Editing a nanobody against NADH-quinone oxidoreductase subunit C

The target was subunit C of NADH-quinone oxidoreductase from Bacillota, or possibly one domain of it. The binder was a 125-residue nanobody.

Target sequence: MREYQISKAELKSRVRELIDGTARFIAATCLDLGDAFEVVYHFNDGNNEVVNLRMKVGKDEEVPSISSLVLSAALMENEMREFFGIKIVDIAIDFKNRMLLSEESPKTPLLKQQAES

Starting nanobody: QVQLVETGGGLVQAGGSLRLSCAASGRTRSFSFYAWFRQAPGTEREFVALIARRGKTLYADSVKGRFVISRDNDKNMAYLQMNSLKSEDTAIYYCGAANAVMLGGITSPSQYEYWGQGTQVTVSS

Here is the predicted structure of the unmutated complex.
Amino acid sequence: MREYQISKAELKSRVRELIDGTARFIAATCLDLGDAFEVVYHFNDGNNEVVNLRMKVGKDEEVPSISSLVLSAALMENEMREFFGIKIVDIAIDFKNRMLLSEESPKTPLLKQQAES
Amino acid sequence: QVQLVETGGGLVQAGGSLRLSCAASGRTRSFSFYAWFRQAPGTEREFVALIARRGKTLYADSVKGRFVISRDNDKNMAYLQMNSLKSEDTAIYYCGAANAVMLGGITSPSQYEYWGQGTQVTVSS
């Protein structure tokens, strides 16, 4: 397992590097630390090794969504925003795009938890 | 050390109401999430409702419109108001609490680190 402590400014570039390689998004974890949030984006690197991008953000800090790079993260980011109140911006709203994607969502791909296979 | 205690269970006629309480002790900061789960004999523990510290709620379809979850963060309490009770609501009800969750799985019992011992709710017809 590899852990990377990153900033919000690095987030999208680090995600792009992972998915341009062999990595695939697994899930996101959120923890409310009291005066900040800790967010972890979990990836599998294609060799069954977990890669974690860990980020601490202030309660009022805006955080860019990774859903433009990894669409499956959009639902988890929506949950993070709804339940924790973290200010994630520019989340792709693919439920509306479901009609443009010809019902790719009927199996709730935005709700699926990506598990290692 | 954290301890959760449920109260308010009992026997009630179908169509009746009960209010469950969950008291948390052993910490000064309220949990990010409280949730109620239930388990009838021979079944798996089933999600009922959850409430985030900020007040956002989620309900199982089977209880929507009948049950109301709430919390009091200053008192470290969570509540479940159960109305229009049916015989299929008979179960042991458990309060769970969590500070960190894996998104996409917040209704799974595995996300909750702390649990009470449960309170029996029995709905007679």
């Amino acid at each position: 397992m590899r852990e990377y402590q990153i900033s919000k400014a690095e987030l999208k570039s680090r995600v792009r590097e992972l998915i341009d390689g062999t990595a695939r998004f697994i899930a996101a974890t959120c923890l409310d630390l009291g005066d900040a949030f800790e967010v972890v984006y979990h990836f599998n690197d294609g060799n069954n090794e977990v890669v974690n991008l860990r980020m601490k953000v202030g309660k009022d800090e805006e955080v860019p969504s990774i859903s433009s790079l990894v669409l499956s993260a959009a639902l988890m980011e929506n949950e993070m925003r709804e339940f924790f109140g973290i200010k994630i911006v520019d989340i792709a709203i693919d439920f509306k795009n479901r009609m443009l994607l010809s019902e790719e969502s009927p199996k709730t791909p935005l709700l699926k938890q990506q598990a290692e296979s | 050390q954290v301890q959760l205690v449920e109260t308010g269970g009992g026997l009630v006629q179908a169509g009746g109401s009960l209010r469950l309480s969950c008291a948390a002790s052993g910490r000064t900061r309220s949990f990010s999430f409280y949730a109620w789960f239930r388990q009838a004999p021979g079944t798996e523990r089933e999600f009922v409702a959850l409430i985030a510290r900020r007040g956002k709620t989620l309900y199982a379809d089977s209880v929507k419109g009948r049950f109301v979850i709430s919390r009091d963060n200053d008192k470290n309490m969570a509540y479940l108001q159960m109305n229009s009770l049916k015989s299929e609501d008979t179960a042991i009800y458990y309060c769970g609490a969590a500070n960190a969750v894996m998104l996409g799985g917040i209704t799974s019992p595995s996300q909750y680190e702390y649990w009470g011992q449960g309170t029996q709710v029995t709905v007679s017809s």

The target site comprised a strand from Ala27 to Leu33 and a neighbouring helical stretch bearing Met76, Glu79, Met80, Glu82, Phe83 and Phe84. Numbering ran sequentially along each chain, without an antibody scheme. Nothing was measured: all structures and outcomes were computed predictions. Each round edited the nanobody's parent sequence, the best design up to that point.

Round 1 changed Arg54 to Tyr in CDR2 and Gly104 to Asp in CDR3. Arg54 had rested against target Phe84 and Gly85, while the Gly104 backbone hydrogen-bonded to target Glu79. What the pair did, basically, was sharply reduce predicted binding. No reliable pose emerged, so neither edit could be assessed structurally, and the parent stayed.

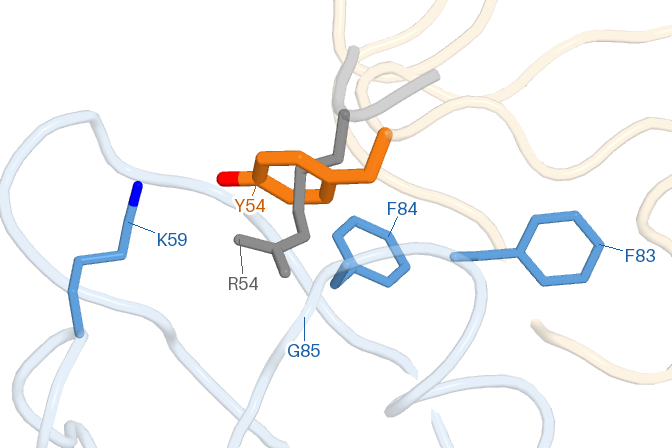
Arg54 to Tyr near target Phe83, Phe84 and Gly85, with the old side chain gray, the new one orange and target residues blue. Dashes in these pictures mark polar contacts in a single prediction; some don't hold up in repeat predictions, and the text doesn't count them.

Round 2 changed Arg53 to Tyr in CDR2 and Gly105 to Tyr in CDR3. Arg53 had formed a salt bridge with target Asp32, and Gly105 had grazed target Glu79. Seemingly, the variant's predicted affinity was about the same as the parent's. Both tyrosines made only glancing contact, but the pose shifted and binder Arg29 hydrogen-bonded to the Asp32 backbone, perhaps helping offset the lost bridge. Neither edit was kept.

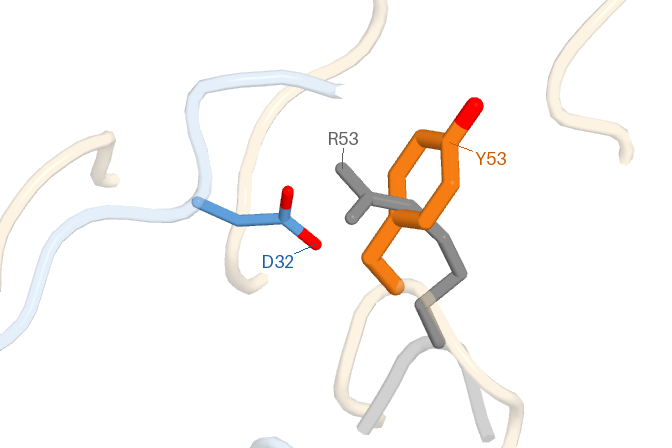
Arg53 to Tyr beside target Asp32.

Round 3 changed only Gly104 to Asp, at the backbone link to target Glu79. The modelled complex was likely looser than the parent's. Asp104 lay against target Ala27 and Met76 in a shifted pose, without that hydrogen bond. A carboxylate probably fitted poorly between nonpolar residues and near another acid. Glycine was retained.

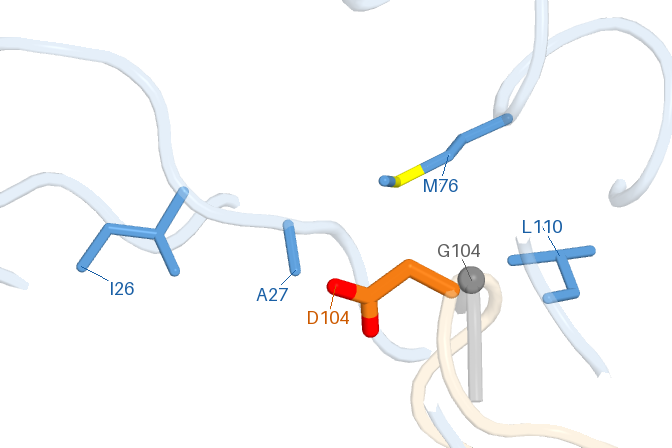
Gly104 to Asp near target Ala27 and Met76, with the old binder overlaid on the new pose.

Round 4 examined Arg53 to Ala with Gly104 to Glu, replacing the partners of target Asp32 and Glu79. Predicted binding was greatly diminished, and both were dropped. The model found no dependable arrangement. An acid at 104 was again suspect, though the missing arginine could have contributed.

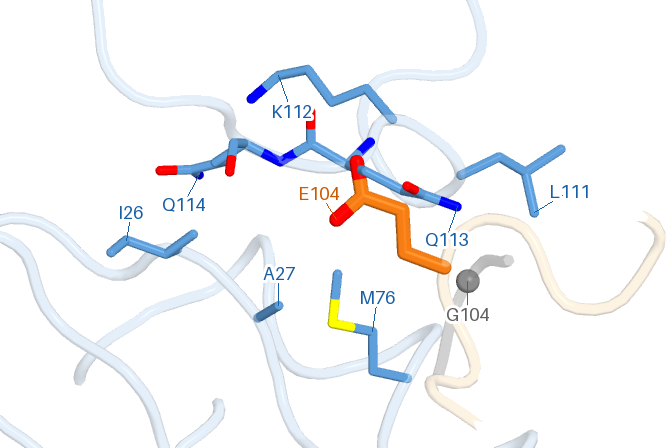
Gly104 to Glu near target Ala27 and Met76, with the variant overlaid on the earlier pose.

Round 5 changed Leu103 to Met in CDR3. The leucine had sat between the target's strand (Ala28 to Cys30) and helix (Met76, Glu79, Met80). This variant was a stronger predicted binder and became the parent. In a shifted pose, Met103 kept the backbone hydrogen bond to Ala28, gave up Thr29 and Cys30, and reached Phe84. Its longer, flexible side chain probably suited this largely hydrophobic groove better.

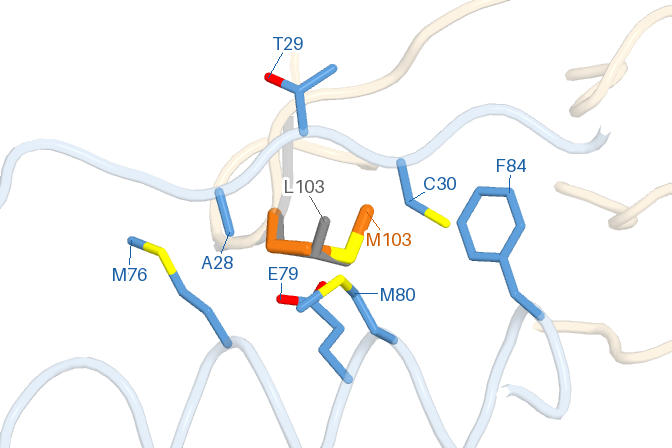
Leu103 to Met among target Ala28, Met76, Glu79, Met80 and Phe84.

Round 6 changed Ser32 to Ala in CDR1 and Arg53 to Lys. The serine had hydrogen-bonded to the target's Asp32 backbone and touched Phe84, while the arginine paired with the Asp32 side chain. The prediction suggested better binding, so both were carried forward. Ala32 made only light contact, and Lys53 kept the salt bridge despite nearby target Lys59. Binder Asn99 gained a backbone hydrogen bond with Asp32, possibly the source of the improvement, which could not be assigned to either edit.

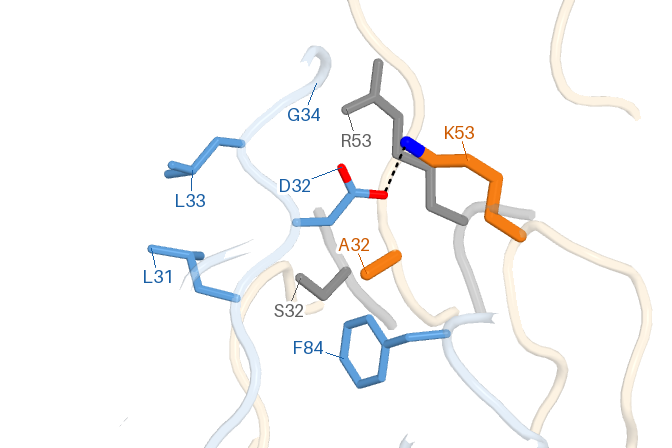
Ser32 to Ala and Arg53 to Lys around target Asp32 and Phe84.

Round 7 changed Arg54 to Ile and, in CDR3, Asn99 to Asp. These residues had contacted target Phe84 and Gly85, and the Asp32 backbone, respectively. Together the edits boosted predicted binding and entered the parent sequence. Ile54 met both Phe83 and Phe84, Asp99 preserved the backbone bond, and binder Ala32 settled against target Asp32. A nonpolar side chain plausibly suited the aromatic rings, although neither edit was tested alone.

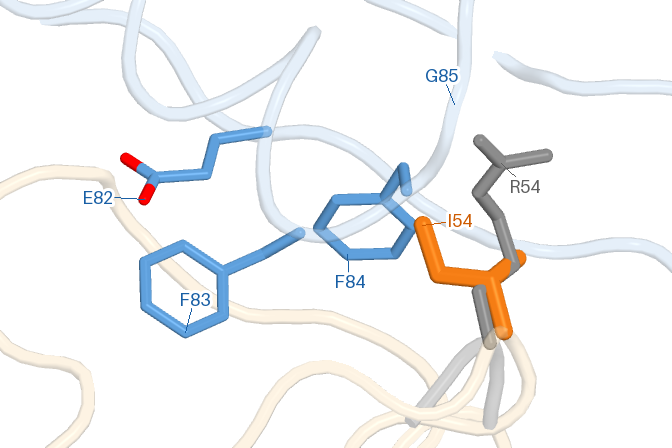
Arg54 to Ile beside target Phe83 and Phe84.

Round 8 changed Phe33 to Tyr in CDR1 and Ile54 to Leu. Both original residues had leaned on target Phe83 and Phe84. Predicted affinity appeared far lower, and the parent stood. Tyr33 still touched both rings, but Leu54 only brushed Phe84 and Gly85, and binder Ala32 slipped from target Asp32. Either a hydroxyl on this nonpolar patch or leucine's different branching might have been responsible.

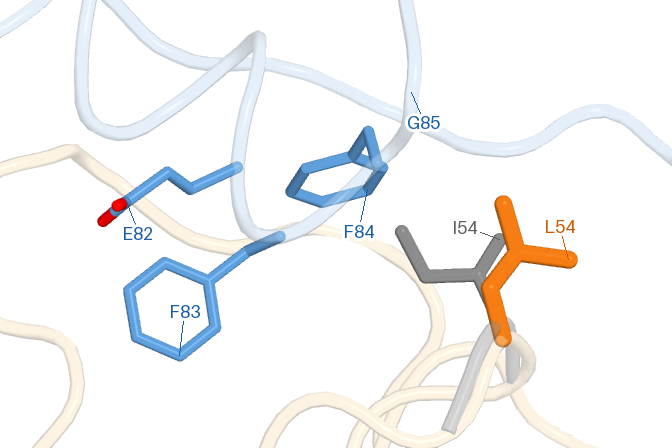
Ile54 to Leu near target Phe83, Phe84 and Gly85.

Round 9 changed Ala100 to Glu and Ile106 to Leu, both in CDR3. The alanine had touched target Leu31, and the isoleucine target Phe83. The modelled complex was likely tighter, and both edits were adopted. Each kept its contact and added another, Glu100 with Thr29 and Leu106 with Glu79. Broader coverage of strand and helix was a plausible explanation.

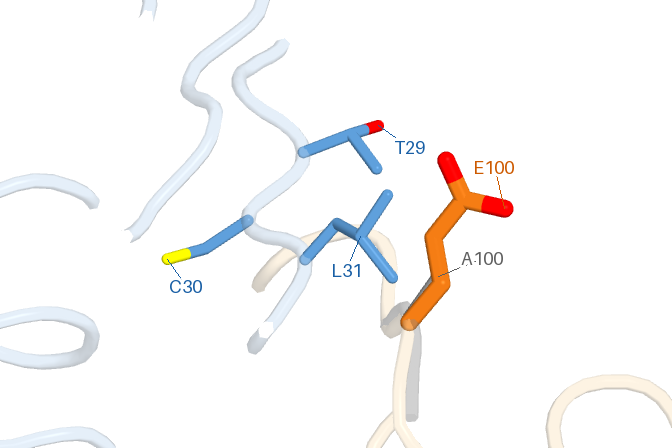
Ala100 to Glu along target Thr29, Cys30 and Leu31.

Round 10 examined Glu100 to Gln, where the glutamate spanned target Thr29 and Leu31. Predicted binding was essentially unaffected. Glutamine held both contacts, suggesting that length mattered more than charge here. The parent kept Glu100.

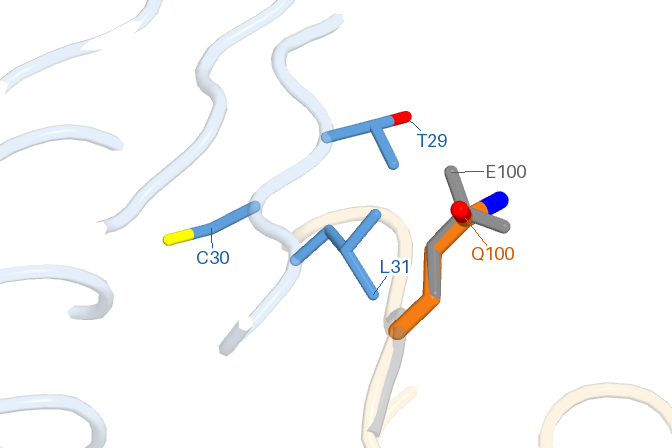
Glu100 to Gln along target Thr29, Cys30 and Leu31.

Round 11 changed Met102 to Glu in CDR3 and returned Met103 to Leu. Met102 had covered target Ala27, and Met103 had filled the groove as far as Phe84. The variant was a weaker predicted binder and was set aside. Leu103 regained its strand contacts but lost Phe84, consistent with round 5. Glu102 still touched Ala27, where its charge may have added a cost.

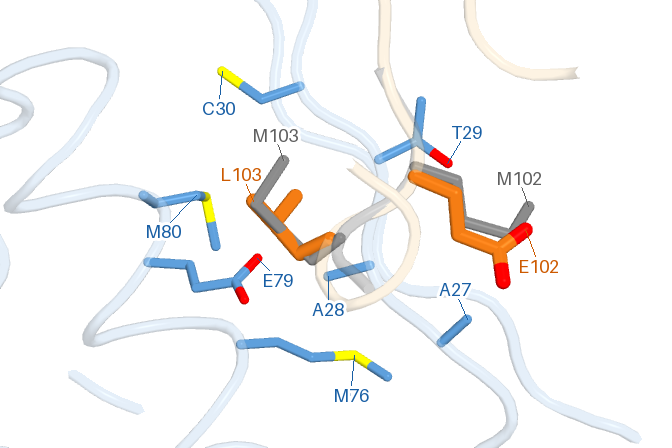
Met102 to Glu and Met103 to Leu near target Ala27 to Cys30, Met76 and Met80.

Round 12 changed Phe33 to Ser and Met102 to Tyr, replacing contacts with the target's two phenylalanines and Ala27. The model suggested much poorer binding, so neither was kept. Ser33 reached only Phe83, while Tyr102 moved to Thr29, which binder Glu100 no longer touched. Losing an aromatic ring from the hydrophobic patch was a likely cost, though the tyrosine may have shared the blame.

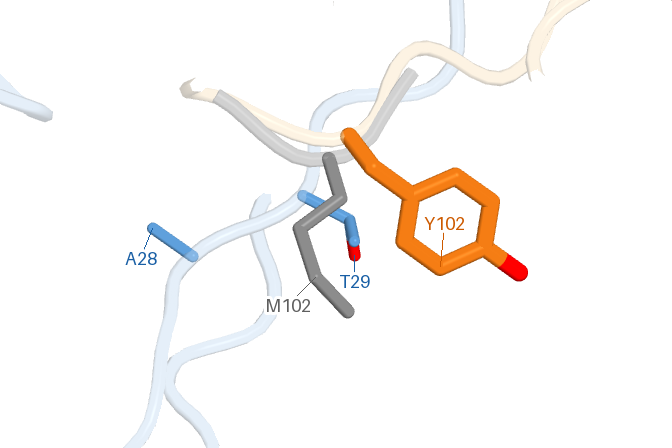
Met102 to Tyr near target Ala28 and Thr29, with the old binder overlaid on the new pose.

Round 13 changed Arg29 to Val in CDR1 and Gly104 to Ser. By then Arg29 held target Asp32 through a salt bridge and a hydrogen bond to its backbone, and lay along Leu33 and Gly34; Gly104 still bonded to Glu79. The pair reduced predicted binding and was discarded. Val29 merely skimmed Gly34. Ser104 added a hydrogen bond to Glu79, but binder Val101 and Leu106 lost contacts with the helix. The extra bond apparently could not cover these losses.

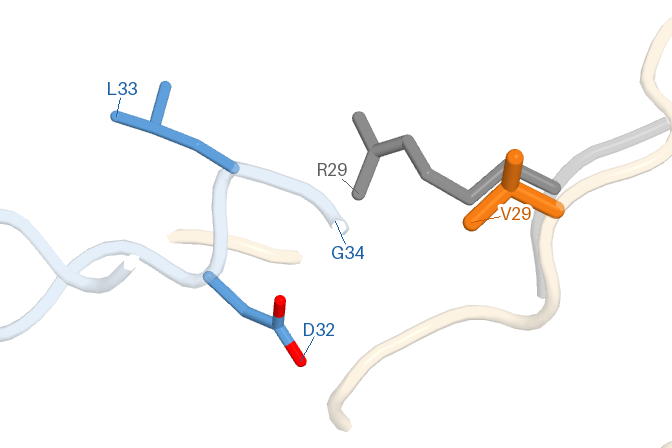
Arg29 to Val near target Asp32, Leu33 and Gly34.

Round 14 changed Thr57 to Tyr in CDR2 and Glu100 to Asp. The threonine had grazed target Phe83, and the glutamate spanned Thr29 and Leu31. Predicted affinity seemed lower, leaving the parent in place. Tyr57 found no stable contact, and Asp100 touched only Leu31. This fitted a preference for length at 100, without isolating it.

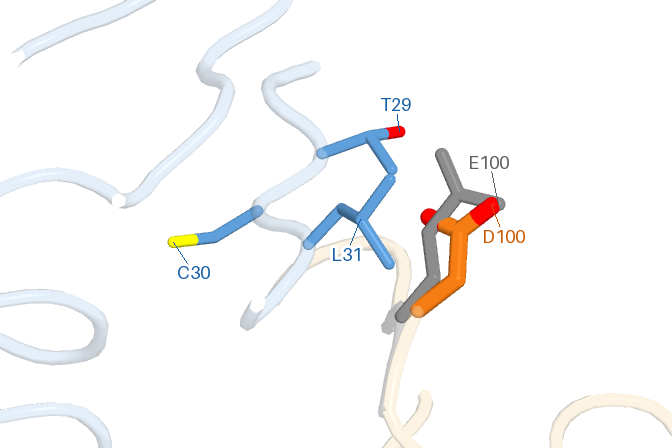
Glu100 to Asp near target Thr29 and Leu31, with the old binder overlaid on the new pose.

Round 15 changed Leu106 to Pro, where leucine lay across target Glu79 and Phe83. The predicted complex was likely looser, so leucine stayed. Proline kept only Phe83, while binder Val101 lost target Phe84 and Ala32 lost target Asp32. The short, rigid ring probably both reduced reach and disturbed the loop.

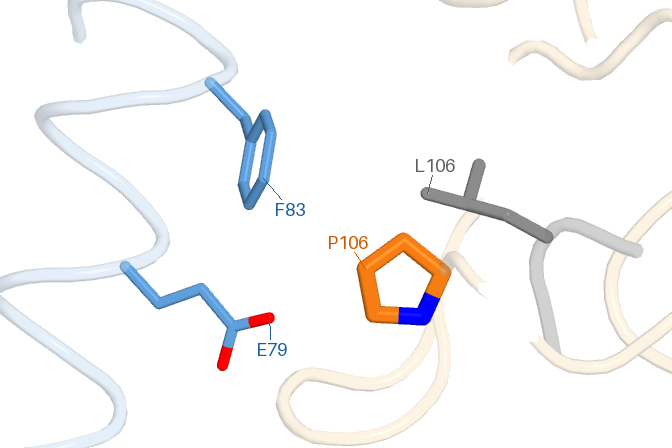
Leu106 to Pro beside target Glu79 and Phe83.

Round 16 examined Ile54 to Thr with Glu100 to Ser. The former had touched target Phe83 and Phe84, the latter Thr29 and Leu31. Predicted binding was diminished, and the edits were dropped. Thr54 kept both rings and hydrogen-bonded to the target backbone at Glu82 and Phe83. However, Ser100 fell short of Thr29, and binder Ala32, Val101 and Leu106 each lost a contact, which apparently outweighed the new bonds.

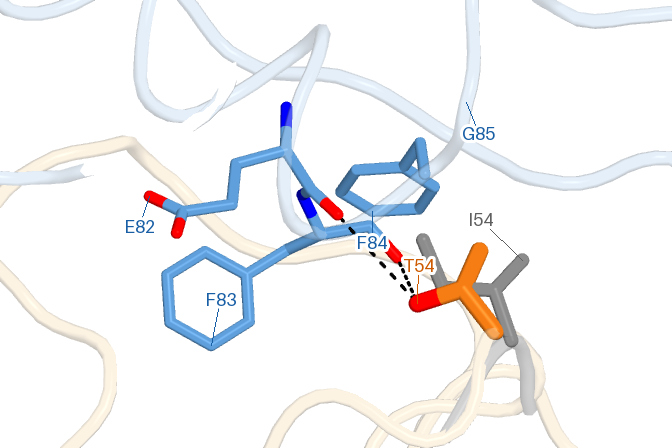
Ile54 to Thr near target Glu82 to Gly85, with the old binder overlaid on the new pose.

Round 17 changed only Ile54 to Met, beside target Phe83 and Phe84. The variant was predicted to bind about equally well. Methionine touched just Phe83, so contact with both rings seemed unnecessary at this position. Ile54 was retained.

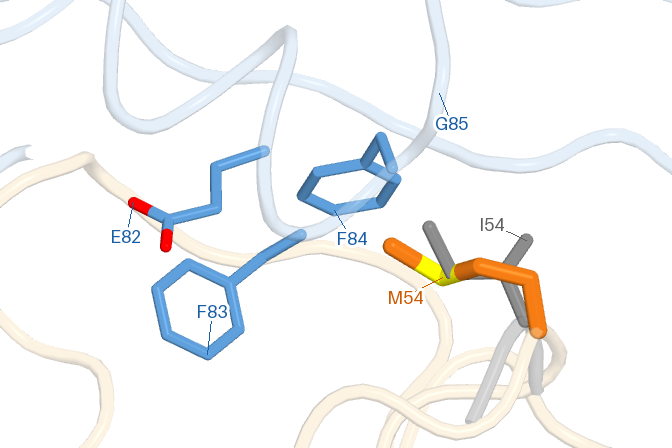
Ile54 to Met near target Phe83 and Phe84, with the old binder overlaid on the new pose.

The best design was the round 9 parent, with a confidently modelled interface and far better predicted binding than the start. It carried Ala32, Lys53, Ile54, Asp99, Glu100, Met103 and Leu106.

Final nanobody: QVQLVETGGGLVQAGGSLRLSCAASGRTRSFAFYAWFRQAPGTEREFVALIAKIGKTLYADSVKGRFVISRDNDKNMAYLQMNSLKSEDTAIYYCGAADEVMMGGLTSPSQYEYWGQGTQVTVSS

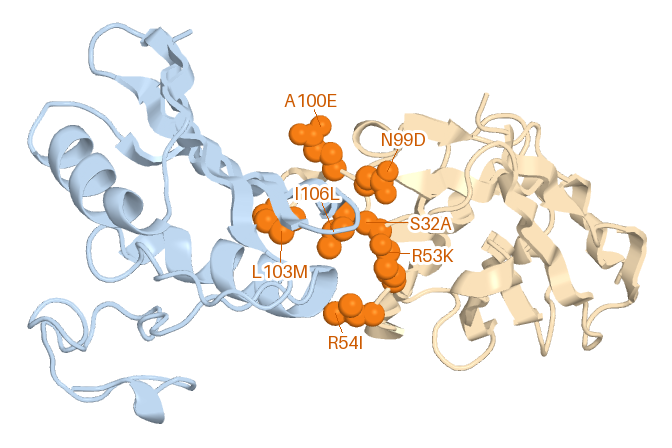
The whole final complex, with the target pale blue, the binder pale orange and side chains differing from the start as orange spheres.

Overall, the predictions favored a CDR3 that paired with the target strand, through backbone hydrogen bonds from binder positions 99, 101 and 103 to target Asp32, Cys30 and Ala28. They favored methionine at 103 for the groove, glycine at 104, and a long side chain, Glu or Gln, at 100. Target Phe83 and Phe84 suited nonpolar cover from Phe33, Ile or Met at 54, and Leu106. Binder Arg29 and Lys53 supplied positive charge for target Asp32, and Lys56 did so for Glu82.

The clearest things to avoid were acids at 104 and proline at 106. Replacing Arg29, Phe33 or Met102, or shortening residue 100, also accompanied poorer predictions, but only in paired edits, so those cautions were less certain.